Mutations in a nanobody designed against a Lentisphaerota acylphosphatase

The target was an acylphosphatase from a Lentisphaerota bacterium, with the sequence: MSPKNNVRREVYFSGQVQGVGFRYTVMRLAANREVTGFVRNLPDGRVQMIAEGASGEIDRLLDGIRDAMGGYVQDEETTEASATGEFLTFGVR

The starting nanobody, numbered sequentially along its chain, was: QVQLQESGGGLVQSGGSLRLSCAASRNISELYILGWYRQAPGNQRELVASINLSGFAKYVDSVKGRFTISRDIAENTVYLQMNSLNPEDTAVYYCKGIGLEGYEVYEYWGKGTQVTVSS

All structures and binding outcomes below were computed, and none was measured.

The first variant, F56K, was predicted to bind far less strongly than the starting design, which served as the baseline. F56, in CDR2 of the nanobody, had rested against E34 in a target loop. The lysine variant yielded no reliable model of the complex, so its contacts were unknown. A positive charge near a glutamate might seem attractive, but it evidently did not make up for the broad surface of the ring.

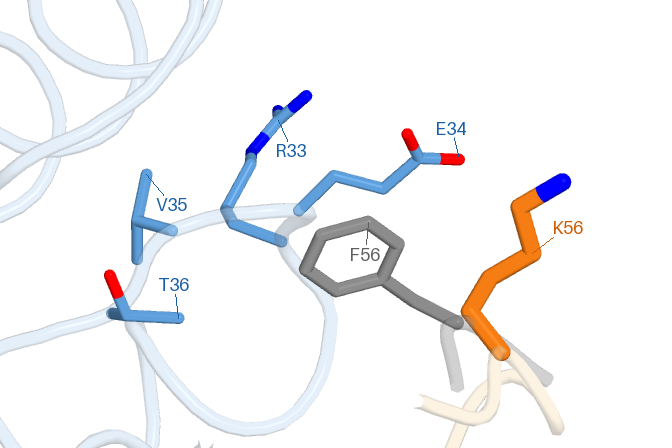
F56K is shown with target residues R33 to T36, with the old side chain in gray, the new one in orange and the target in blue. Dashes in these pictures mark polar contacts in a single prediction; the discussion ignores those that don't recur across predictions.

With Y32L, predicted affinity was compromised. The CDR1 tyrosine had lain against M27 and A31 on a target helix, whereas leucine only grazed R28 and A31. Nearby, the nanobody's L34 moved its contact from target T89 to M27. In this setting the smaller side chain appeared to cover the helix less well, and Y32 was retained.

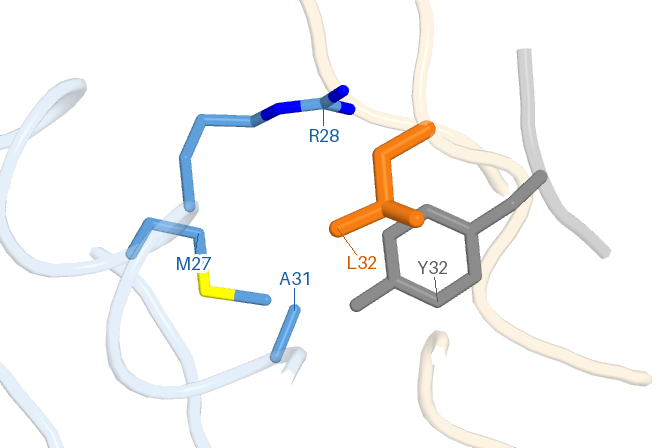
Y32L is shown with target residues M27, R28 and A31.

The F56N variant left the baseline as the better predicted binder. Asparagine stayed against target E34 and added a hydrogen bond to it, while the nanobody's L53 and I98 gained contacts with R28 and V92, respectively. These gains did not explain the decline. One possibility was that an exposed hydrogen bond, which competes with water, was worth less than the aromatic surface it replaced.

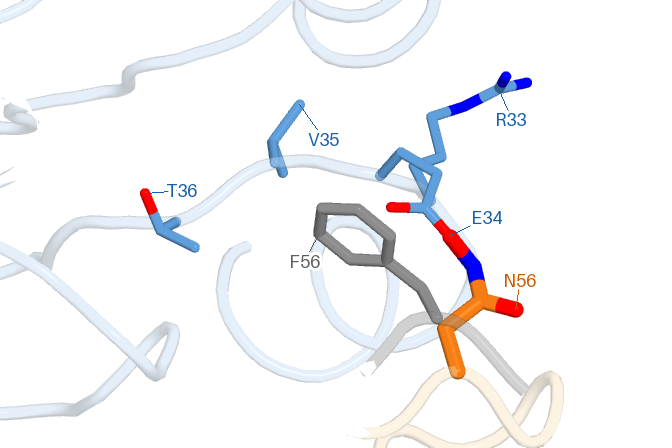
F56N is shown with target residues R33, E34, V35 and T36.

When S50D was applied, association with the target was expected to weaken sharply. S50, in CDR2, had formed a hydrogen bond with the backbone of L88 in a target loop, and the variant could not be placed on the target with confidence. Aspartate is larger, charged and normally unable to donate a hydrogen bond, any of which could have made it a poor substitute so close to the target's main chain.

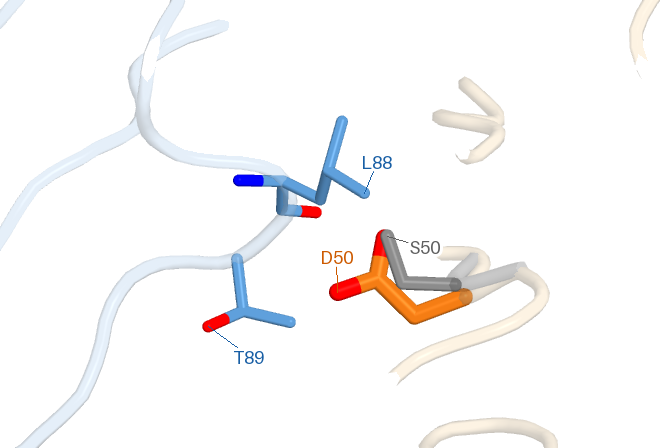
S50D is shown with target residues L88 and T89, with the variant overlaid on the baseline pose.

With L53P, computed binding went down steeply. L53, in CDR2, had contacted A31 and N32 at the end of the target helix, and its main chain had formed a hydrogen bond with that of A31. No dependable complex emerged for the variant. Proline lacks an amide hydrogen and restricts the backbone, so it probably disrupted this pairing or the loop shape that supported it.

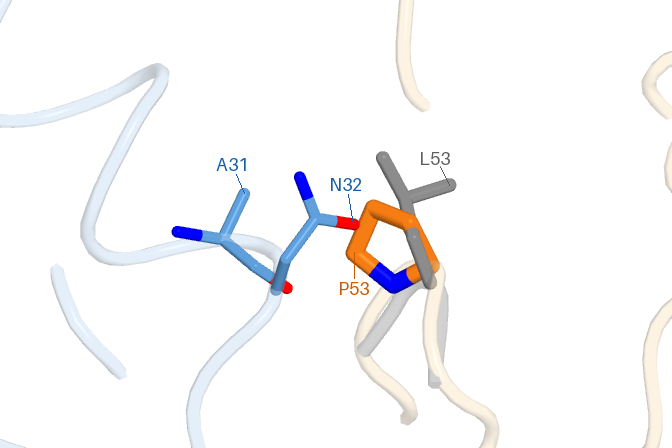
L53P is shown with target residues A31 and N32.

The combination of Y32L, F56V and L100Y was estimated to diminish binding greatly. The original residues had met the target at M27 and A31 (Y32), E34 (F56) and Y24 (L100, in CDR3). The variant's binding mode was uncertain, and the loss could not be assigned to one mutation, although Y32L and other replacements of F56 had already been unfavorable on this baseline.

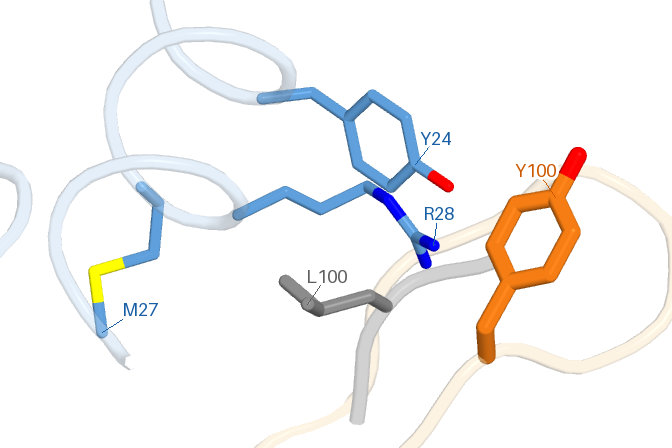
L100Y is shown with target residues Y24, M27 and R28, with the variant overlaid on the baseline pose.

The L100E variant was predicted to bind much more weakly than the baseline. L100 had leaned on the ring of Y24 in the target helix, and the glutamate variant gave no trustworthy arrangement of the two proteins. The result suggested that this patch needed nonpolar cover and tolerated a carboxylate poorly, even with target R28 nearby.

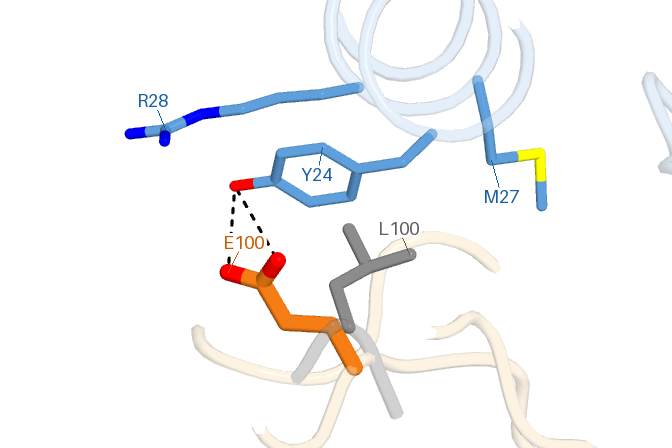
L100E is shown with target residues Y24, M27 and R28.

For S50N, Y103R and V105E together, predicted affinity was reduced. N50 lacked the serine's hydrogen bond to target L88 and only brushed L88 and T89. In CDR3, Y103 had touched G21, whereas R103 contacted V20 and formed hydrogen bonds with the backbone of G19 and, through its own main chain, with Y24. V105 had sat against Y24 and V92, but E105 scarcely reached M27 and V92. The nanobody's L34 and L47 also lost T89, and S54 traded its hydrogen bond to N32 for simple contact. The losses around positions 50 and 105 plausibly outweighed the arginine's new bonds, though no mutation was isolated.

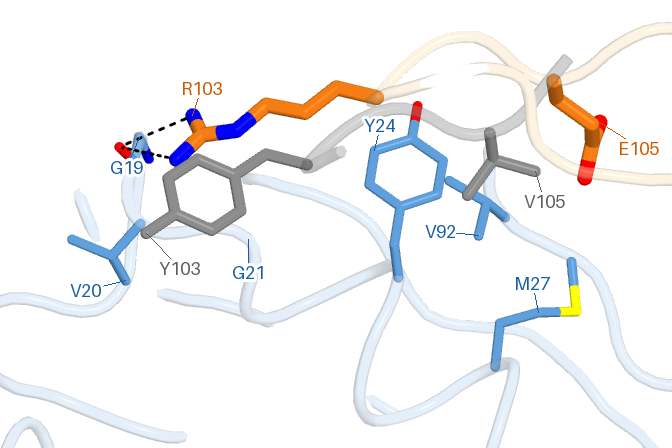
Y103R and V105E are shown with target residues G19, V20, G21, Y24, M27 and V92.

The V105Y variant outperformed the baseline as a predicted binder. Tyrosine met the same target residues as valine, Y24 and V92, and may have offered them more surface. Elsewhere, the framework residue L47 lost T89, and S54 again exchanged its hydrogen bond to N32 for simple contact, so the contacts gave no clear account of the gain. V105Y was carried forward as the new baseline.

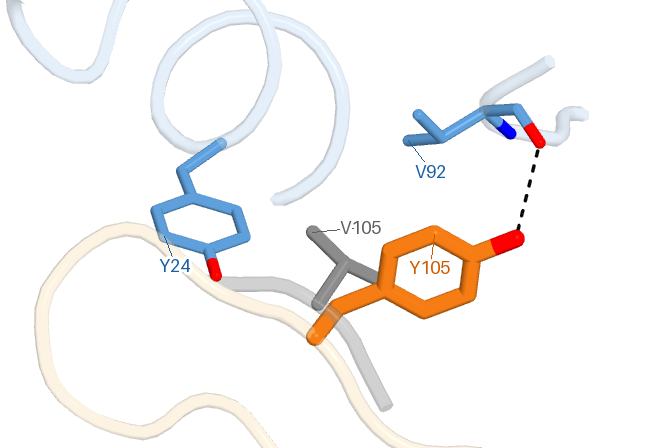
V105Y is shown with target residues Y24 and V92.

When S50R, I98S and Y105S were applied, the interaction was expected to become far weaker. S50 had bonded to the backbone of target L88, while the CDR3 residues I98 and Y105 had covered M27, Y24 and V92. The complex could not be modelled convincingly. Crowding by arginine and the loss of nonpolar surface to two serines were both plausible causes.

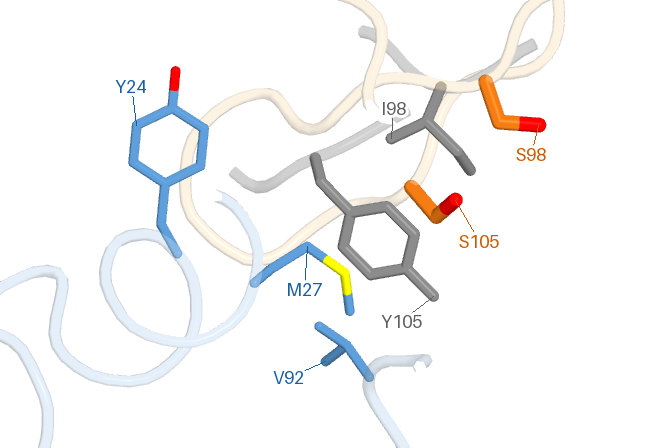
Y105S and I98S are shown with target residues Y24, M27 and V92.

With Y32L, now applied to the baseline containing Y105, computed binding went up. Leucine kept the tyrosine's contacts with target M27 and A31 and added R28. The nanobody's I33 reached T89, and the backbone of G102 gained a hydrogen bond to R28, while I98 lost M27 and Y105 lost Y24 and V92. The same mutation had been unfavorable alongside V105, which suggested that CDR1 and CDR3 settled onto the helix together and that the value of L32 depended on its surroundings. This variant became the baseline.

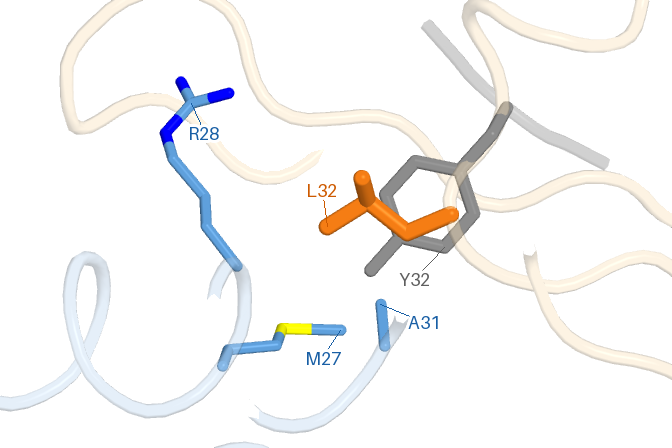
Y32L is shown with target residues M27, R28 and A31.

The combination of L53H, F56Y and L100S was estimated to diminish binding. H53 preserved the main-chain bond to target A31 and formed a hydrogen bond with N32, and Y56 contacted E34 and V35 as F56 did in this baseline. L100 had spanned Y24, M27 and R28, but S100 retained only R28, with a hydrogen bond. Y105 also replaced Y103 against Y24. The reduced cover at position 100 was the likeliest cause, although it was not tested separately.

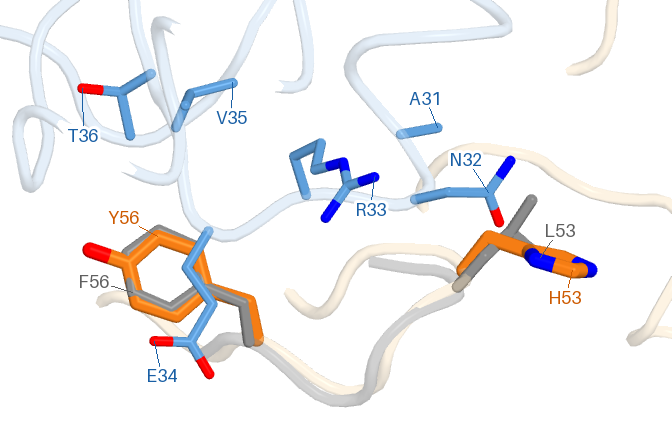
F56Y and L53H are shown with target residues A31 to T36.

The L53Q variant was predicted to bind about as strongly as the baseline. Glutamine kept both the contact and the main-chain bond with target A31, and it replaced leucine's packing against N32 with a hydrogen bond. This even exchange suggested that the backbone mattered more here than the side chain, consistent with the proline result. The baseline was unchanged.

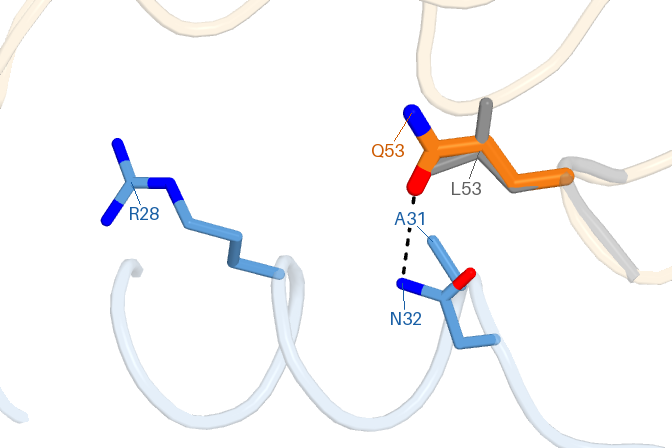
L53Q is shown with target residues R28, A31 and N32.

With L32I, predicted affinity was severely compromised. Leucine had reached target M27, R28 and A31, but isoleucine reached only A31. In CDR3, L100 lost M27, G102 lost its hydrogen bond to R28 and Y103 lost Y24, while I98 and Y105 regained M27 and Y24, respectively. Because the two side chains are isomers, shape was the probable cause: isoleucine branches closer to the backbone and apparently could not support the same fit along the helix.

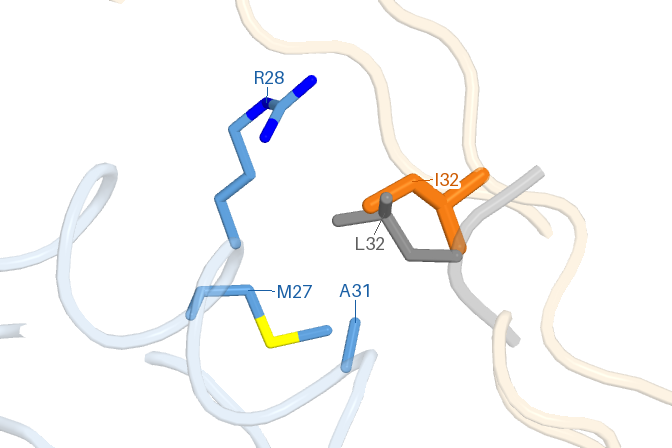
L32I is shown with target residues M27, R28 and A31.

The variant combining L53Q, Y103N and Y105V surpassed the baseline as a predicted binder. Q53 again held target A31 and formed a hydrogen bond with N32. Y103 had contacted V20, G21 and Y24 and bonded to the V20 backbone, whereas N103 touched only Y24. V105 met both Y24 and M27, where Y105 had met only M27. Since L53Q alone had been neutral, the gain probably involved the CDR3 mutations, whose smaller side chains may have let the loop sit better on the helix. Their separate effects were unresolved, and all three mutations were carried forward.

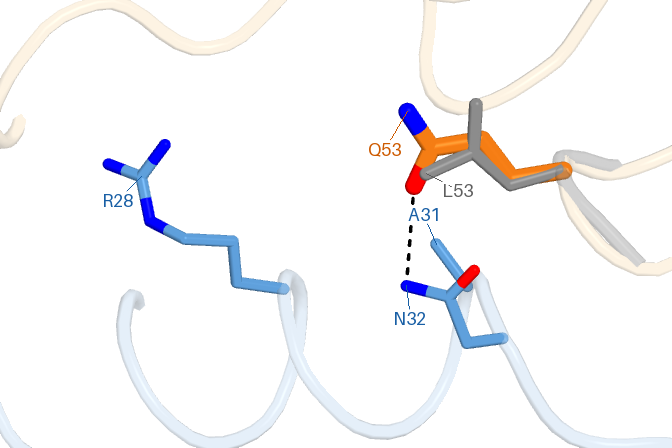
L53Q is shown with target residues R28, A31 and N32.

When F56S, Y59K and G102S were applied, binding was expected to weaken greatly. F56 had covered target E34 and V35, Y59 in CDR2 had only skimmed L88, and the G102 backbone had bonded to R28. No credible bound structure was obtained. Removal of the ring at position 56 fitted the earlier losses there, but replacing glycine could also have strained CDR3, and a role for Y59K could not be excluded.

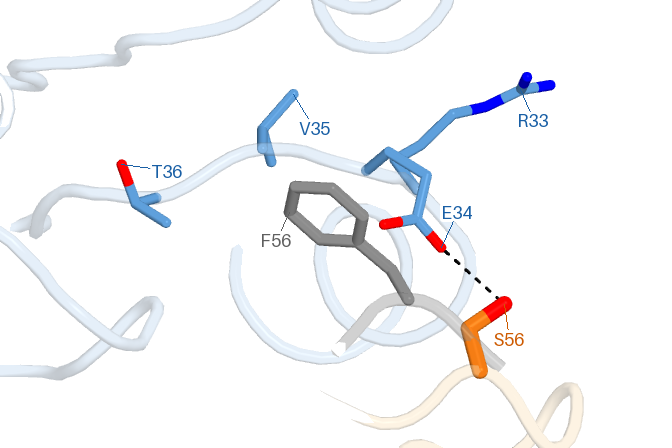
F56S is shown with target residues R33, E34, V35 and T36.

The best design overall carried Y32L, L53Q and Y103N, with position 105 back at its original valine. It had a confidently modelled interface and was predicted to bind far better than the starting design.

Its sequence was: QVQLQESGGGLVQSGGSLRLSCAASRNISELLILGWYRQAPGNQRELVASINQSGFAKYVDSVKGRFTISRDIAENTVYLQMNSLNPEDTAVYYCKGIGLEGNEVYEYWGKGTQVTVSS

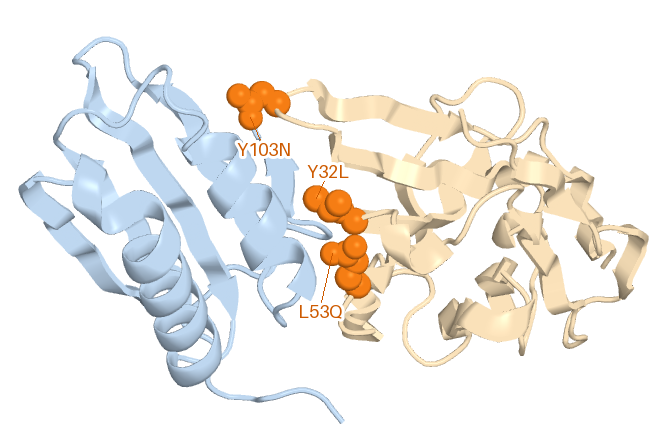
The final complex is shown with the target in pale blue, the nanobody in pale orange and the side chains that differ from the start as orange spheres.

Overall, the predictions favored nonpolar cover of the target helix at Y24, M27, R28 and A31, supplied by the nanobody's L32, L100 and V105 and accompanied by a hydrogen bond from the G102 backbone to R28. Positions 32 and 105 were best judged together, since the preferred size at each depended on the surrounding residues, and a small asparagine was sufficient at position 103. In CDR2, the favored arrangement had a small serine at 50 bonded to the target's L88 backbone, N52 bonded to the backbone of A31 and R33, and leucine or glutamine at 53 with its main chain paired to A31. Phenylalanine at 56 covered E34 and V35, with K58 lying against T36 and L88.

The predictions disfavored isoleucine at 32, aspartate at 50, proline at 53, lysine or asparagine at 56, and glutamate at 100. Larger residues at 50 and polar residues at 105 also fared poorly, though only in combined variants. In general, close-fitting nonpolar side chains and intact backbone hydrogen bonds were preferred over charges placed opposite the target's exposed charged residues.